The target is the rubrerythrin diiron-binding domain-containing protein from Coprothermobacter, and the binder is a minibinder of 77 residues.

Target sequence: MELEKAISAVQYALEMEKEGVRFYGEKADEATTPSVKDLFTGLKRMEENHVDYLSKVLGHLKDENTFLDEMPPEETPFERLKAEESEFNFGEIAALRMAMLLEHDFAQFYKKAAEHTDDDIGKQIYLKLAKWEEEHEAAIRNELDNLMKEHWYDMGFSPLL
Starting binder sequence: MLSKKELFEIFKKKALKFFKKKWGLDEEDEKKFDEYFKKIEKPVLNDDEIMEELEDANDGDDEEDSAVLFFKLKSKL

A model of the two together, with the target as the first chain:
Amino acid sequence: MELEKAISAVQYALEMEKEGVRFYGEKADEATTPSVKDLFTGLKRMEENHVDYLSKVLGHLKDENTFLDEMPPEETPFERLKAEESEFNFGEIAALRMAMLLEHDFAQFYKKAAEHTDDDIGKQIYLKLAKWEEEHEAAIRNELDNLMKEHWYDMGFSPLL
Amino acid sequence: MLSKKELFEIFKKKALKFFKKKWGLDEEDEKKFDEYFKKIEKPVLNDDEIMEELEDANDGDDEEDSAVLFFKLKSKL
Repeated sequence: MELEKAISAVQYALEMEKEGVRFYGEKADEATTPSVKDLFTGLKRMEENHVDYLSKVLGHLKDENTFLDEMPPEETPFERLKAEESEFNFGEIAALRMAMLLEHDFAQFYKKAAEHTDDDIGKQIYLKLAKWEEEHEAAIRNELDNLMKEHWYDMGFSPLL
Repeated sequence: MLSKKELFEIFKKKALKFFKKKWGLDEEDEKKFDEYFKKIEKPVLNDDEIMEELEDANDGDDEEDSAVLFFKLKSKL
């Protein structure tokens, strides 16, 4: 295992996840639609869990010269809050679209890190994190689609299949 | 260089394409869509800020940018 390369990749991942925490914290604070605020608050918490986990992985690499033999925490699927009538919020839609790009980039980073890692444990860690980031992106897509669908219906268009 | 009217028609076509692809539209919905665009055409063409946003949405890589702007215009107009 190329230890210096592994340490650098985990350090980069840690900084990337910290930026995610800041982003979701800001967007949760700005959000007024309850379902959007709840989603960003939950995503912030999940990225905080990734920061805590990756900090342990990094420490183990530095102290023991091996990947931590512990997988990332399991995440509970996001359940969308029951919608209350609210005005269309363009700023929240823009934030959700930015969030999807962010999560896509996180997933791509972890997939690439898994490809460049020969260590079996390290590869499994990265693939599991990539899976969670893909699920984050899917949750954001679902929220965006539901908000747009609700507004579409409110404009007097036919209900969708 | 495209005219304001040509830019507006491109925007309409992109938004319609997104909604057809994403959610499907029946004939009644397309009529409502056309009627809405007829209603907003003059206000949109006369607002330089909206026209700038419309041109930016038209330059986007997918039709979702145009769909999002469509919803934004509903709240402004």

Nothing described here has been tested at the bench: the structures and the outcomes alike are computed predictions.

The first trial makes two swaps in the starting design, K22S in helix 1 and F70E in helix 4. Adding K22S and F70E to the binder should make binding much weaker, so the template stays as it is. In the template, K22 forms a salt bridge with the target's D145, although the target's R141, of like charge, is also close. F70 rests against the target's M155. With both swaps in place the model no longer settles on a reliable position for the binder, so the new contacts can't be read. A likely reason is that E70 sets a charge against a greasy methionine while S22 gives up the charge that pairs with D145, but the trial can't divide the blame.

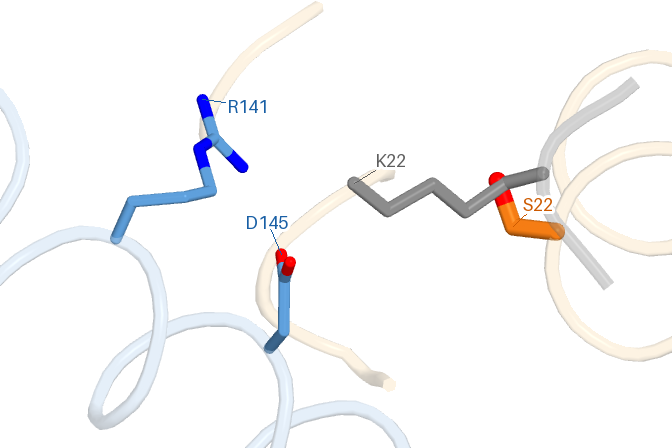
K22S beside the target's R141 and D145, laid onto the earlier design's pose, with the old side chain in gray, the new one in orange and the target's residues in blue. Each close-up shows one of several predicted models, with close polar atoms joined by dashes; some don't hold up in repeat predictions, and the text doesn't count them.

The second trial pairs F19P in helix 1 with F70R in helix 4. Under F19P and F70R, predicted affinity for the target goes down by a large margin, and the template is kept. F19 lies against the target's W152, and F70 again meets M155. The model finds no dependable placement for this variant either. Proline fits poorly inside a helix and arginine brings a charge to an oily contact, so either swap could plausibly do the harm.

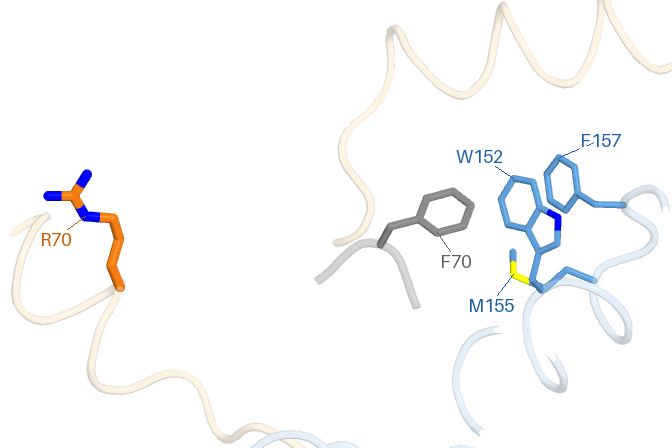
F70R near the target's W152, M155 and F157, laid onto the earlier design's pose.

The third trial keeps F70R but joins it to E64M, also in helix 4. Taken alone, the E64M and F70R variant may well bind the target far less tightly than the template, by prediction, and it is not carried forward. E64 makes salt bridges with the target's R97 and R141, and it tolerates D145, another acid, nearby. Methionine has no charge to offer those two arginines, which probably costs something on top of whatever R70 does. The binder's position is again unreliable, so the two effects stay tangled.

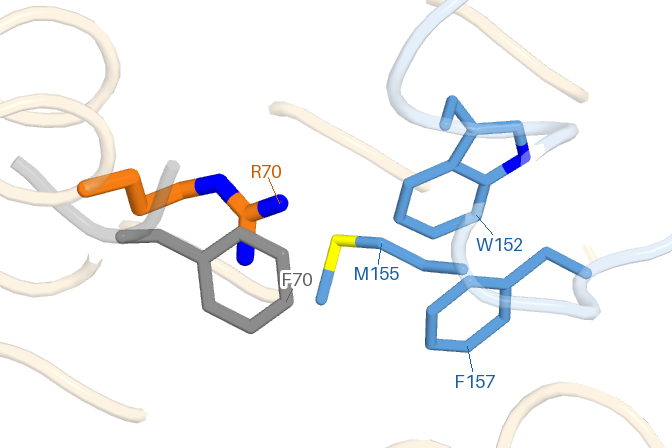
F70R near the target's W152, M155 and F157, laid onto the earlier design's pose.

The fourth trial makes two conservative swaps in helix 4, V68I and F71L. V68I and F71L in the binder, when compared with the template, produce equivalent predicted binding, and the template doesn't change. V68 touches the target's F90, I93 and R97; I68 keeps all three and adds M148. F71 spans F88, M148, H151, W152 and M155, whereas L71 keeps only the first three. Both new residues remain hydrophobic, which may be why the surface accepts them, with one side chain reaching further as the other draws back.

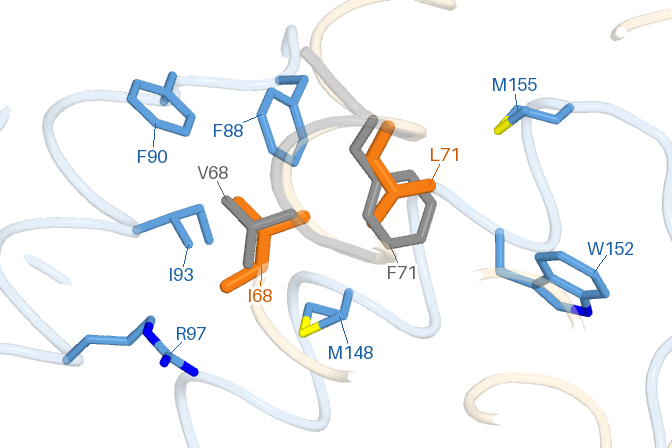
V68I and F71L among the target's F88, F90, I93, R97, M148, W152 and M155.

The fifth trial combines K20E in helix 1 with L25M in the loop that follows it. Adding K20E and L25M to the binder should make binding tighter, by prediction, and both swaps enter the template. Residue 20 has no lasting contact with the target before or after. Residue 25 touches the target's W152 as leucine and still does as methionine. The contacts therefore don't explain the gain, and the pair has to be credited together.

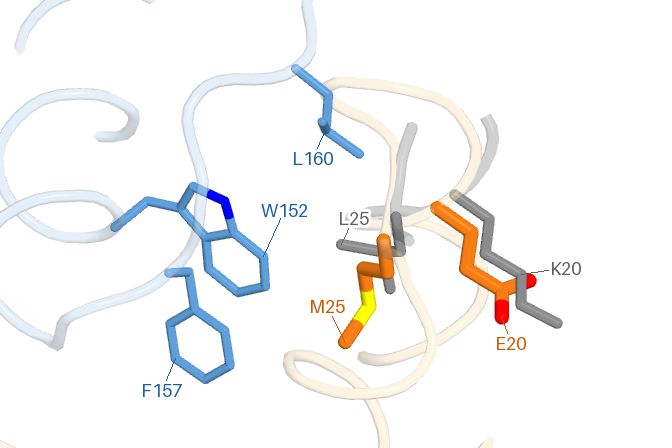
K20E and L25M near the target's W152, F157 and L160.

The sixth trial makes four swaps: F19M in helix 1, D26K and D62R in loops, and S75Y near the end of helix 4. Under these four swaps, predicted affinity for the target goes down by a large margin, and the template stands. Locally, much looks sound. M19 still meets W152, K26 gains contact with the target's L160, and Y75 reaches F88 and H151, with a hydrogen bond to H151. The exception is R62, which places a positive charge near the target's R97 where an aspartate had been. That repulsion may contribute, but the trial doesn't isolate it.

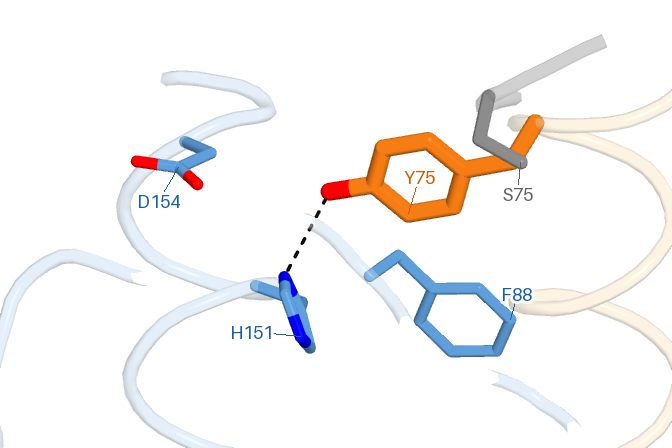
S75Y near the target's F88, H151 and D154.

The seventh trial joins F19Y in helix 1 to D65N in helix 4. Taken alone, the F19Y and D65N variant may well bind the target less tightly than the template, by prediction, so neither swap is kept. Y19 holds the contact with W152, and the binder's F33 gains one with the same tryptophan. At residue 65, the salt bridge between D65 and the target's R97 becomes a hydrogen bond from N65. Losing the negative charge opposite an arginine is a reasonable explanation, though F19Y may share in the result.

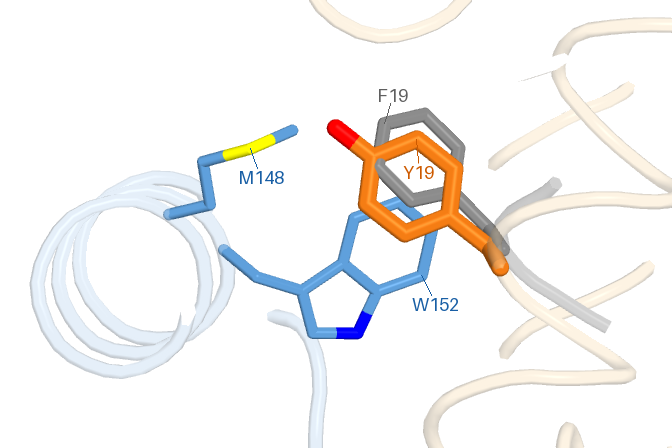
F19Y near the target's M148 and W152.

The eighth trial places G24F in the loop after helix 1 and F71K in helix 4. G24F and F71K in the binder, when compared with the template, produce far looser predicted binding, and the template is unchanged. G24 makes only slight contact with the target's W152, L160 and L161, while F71 sits amid F88, M148, H151, W152 and M155. The model can't place this variant reliably. A lysine charge in so hydrophobic a neighbourhood is a probable cause, but a bulky phenylalanine in place of glycine could matter too.

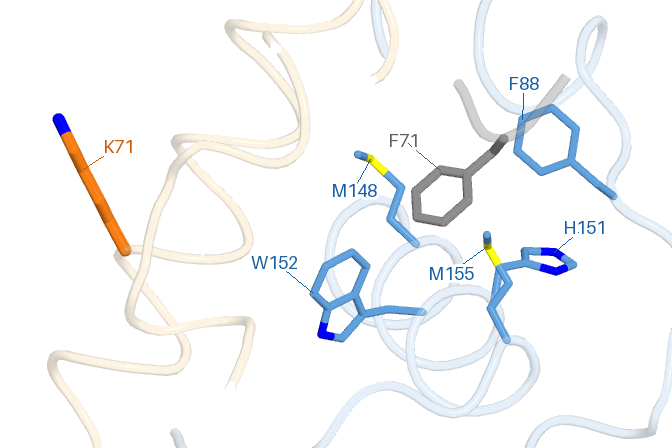
F71K among the target's F88, M148, H151, W152 and M155, laid onto the earlier design's pose.

The ninth trial makes two swaps in helix 4, E64L and F70D. Adding E64L and F70D to the binder should make binding much weaker, by prediction, and the template is retained. E64 pairs with R97 and R141, and F70 with M155, as before. Leucine can't form the salt bridges, and aspartate is charged where the target offers a methionine. This inference matches the earlier trial of E64M with F70R, and here too the pose is unreliable and the two swaps can't be separated.

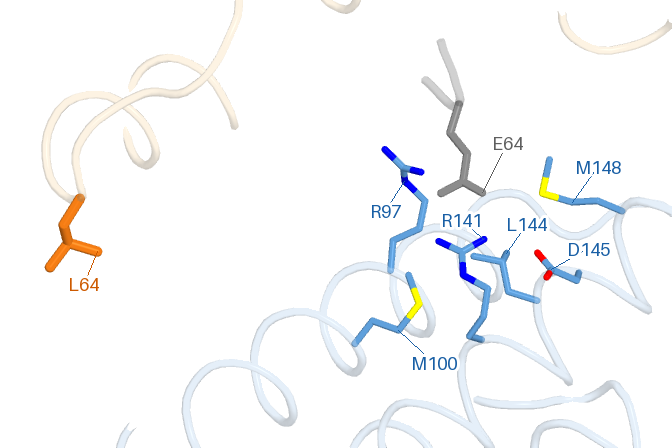
E64L near the target's R97, M100, R141, L144, D145 and M148, laid onto the earlier design's pose.

The tenth trial makes four swaps: F19L, G24Q, E64Y and F70M. Under this set, predicted affinity for the target goes down, and the template remains. Y64 touches the target's R97, M100, L144 and M148 and forms a hydrogen bond with D145, yet both salt bridges of E64 are gone. The binder's E63 recovers one with R141. L19 still meets W152, M70 turns from M155 to W152, Q24 has little contact, and D29 loses its contact with F157. The larger side chain at 64 may not repay the lost charge pairing, but with four swaps that is only a suggestion.

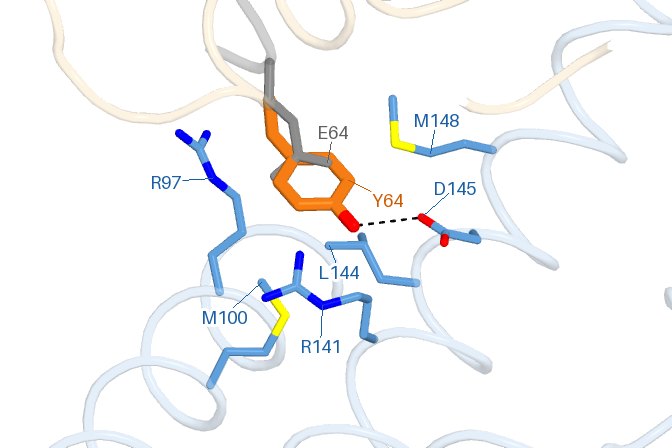
E64Y near the target's R97, M100, R141, L144, D145 and M148.

The eleventh trial makes G24E in the loop, F33N in helix 2, and F71I and K72Q in helix 4. Taken alone, this four-swap variant may well bind the target far less tightly than the template, by prediction, and nothing is carried forward. F33 rests against the target's F157, and K72 against F90. The model gives no trustworthy position for the variant. Polar asparagine is a poor match for F157, which may be part of the cause, but any of the other three could contribute.

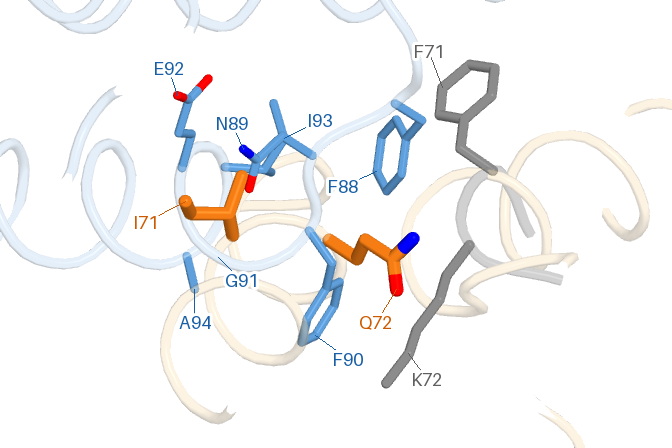
F71I and K72Q near the target's F88, N89, F90, G91, E92, I93 and A94, laid onto the earlier design's pose.

The twelfth trial alters four aromatic residues: F19L and W23F in helix 1, F70I and F71D in helix 4. Together in the binder, when compared with the template, they produce far looser predicted binding, and the template holds. W23 touches the target's M148, K149 and W152, next to F19's contact with W152. The variant has no reliable pose. D71 puts a charge into the mostly hydrophobic surroundings of F71, a likely source of trouble, though the other three swaps can't be cleared.

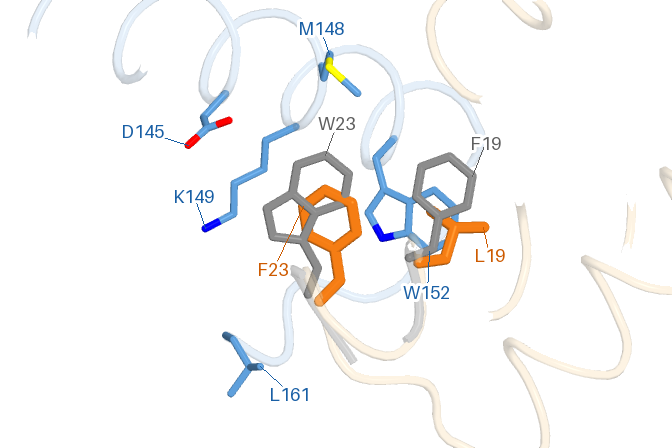
F19L and W23F near the target's D145, M148, K149, W152 and L161, laid onto the earlier design's pose.

The thirteenth trial makes L16K, F19A and W23Y in helix 1 and K72Y in helix 4. Adding these four swaps to the binder should make binding no different, by prediction, and the template is left alone. K16 doesn't touch the target, just as L16 didn't. A19 keeps some contact with W152, and Y23 keeps K149 and W152 but gives up M148. Y72 holds F90 and adds F88. That extra aromatic contact may offset the smaller side chains in helix 1, so the result doesn't show that F19A is harmless by itself.

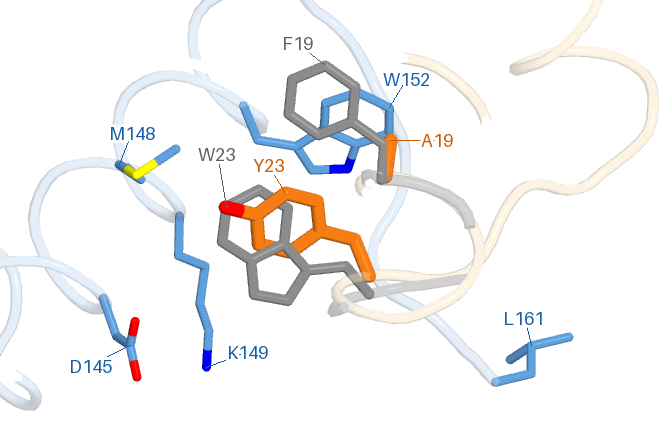
F19A and W23Y near the target's D145, M148, K149, W152 and L161.

The fourteenth trial replaces two loop aspartates, D26S and D47S. Under D26S and D47S, predicted affinity for the target goes up, and both swaps join the template. D26 lies at the edge of the target's S158 and L160, and S26 grazes only L160. Residue 47 doesn't touch the target in either form, and V68 even loses its contact with M148. The contacts don't account for the gain.

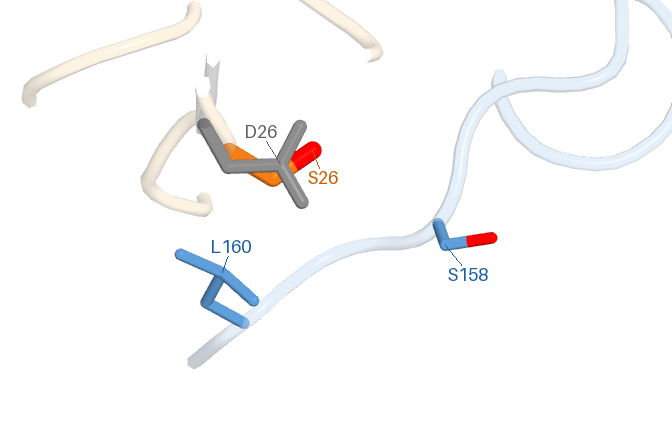
D26S near the target's S158 and L160.

The fifteenth trial makes L16K in helix 1, E49D in helix 3, G60S in a loop and K74A in helix 4. Taken alone, this variant may well bind the target more tightly than the template, by prediction, and all four swaps are carried forward. Residues 16, 49 and 60 have no lasting contact with the target, and A74 has less to do with M155 than K74 had. Elsewhere, the binder's Y36 gains contact with F157 and a side-chain hydrogen bond to the backbone of M155, and E64 gains M148, while F70 loses W152. The new Y36 contacts may help, but no single swap can claim them.

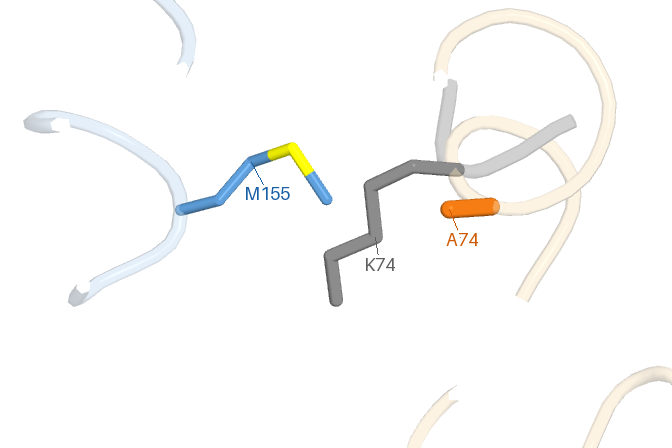
K74A near the target's M155.

The sixteenth trial returns to two aromatic positions with F19L and F70V. F19L and F70V in the binder, when compared with the template, produce far looser predicted binding, so the template is not replaced. L19 still touches W152 and V70 still touches M155. W23 gains D145, K72 gains F88 and A74 gains M155, but Y36 loses both its hydrogen bond to M155 and its contact with F157. The smaller side chains may support the interface less well, even with their own contacts preserved.

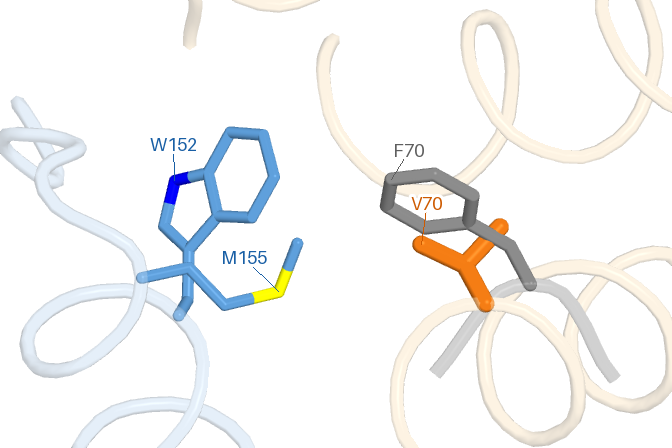
F70V near the target's W152 and M155.

The best design is therefore the one from the fifteenth trial, carrying K20E, L25M, D26S, D47S, L16K, E49D, G60S and K74A. It is predicted to bind far better than the starting design.

Final binder sequence: MLSKKELFEIFKKKAKKFFEKKWGMSEEDEKKFDEYFKKIEKPVLNSDDIMEELEDANDSDDEEDSAVLFFKLASKL

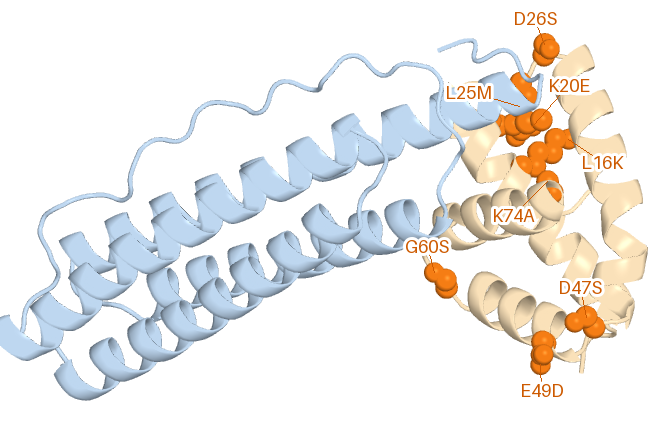
The whole final complex, with the target in pale blue, the binder in pale orange and the side chains that differ from the start as orange spheres.

Taken together, the predictions favor a binder that sets a hydrophobic, largely aromatic face against the target's F88, M148, W152, M155 and F157, flanked by well-matched charges. Position 70 is best left as phenylalanine: acidic, basic and smaller hydrophobic replacements all appear in losing sets, though never alone. Position 71 wants a hydrophobic side chain and should not be charged; leucine holds level beside V68I, while isoleucine falls in a larger set. Positions 19 and 23 favor phenylalanine and tryptophan, with some tolerance, since alanine and tyrosine together hold level in one combination.

Acids at 64 and 65 suit the target's R97 and R141, and K22 suits D145; every set that removes one of these charges is predicted to lose. It also seems wise to avoid a positive charge at 62, near R97, and to leave G24 alone, although both lessons rest on combined swaps. The gains themselves come from sets of swaps mostly at the rim or away from the target, so the predictions favor holding the central contacts steady and making changes around them.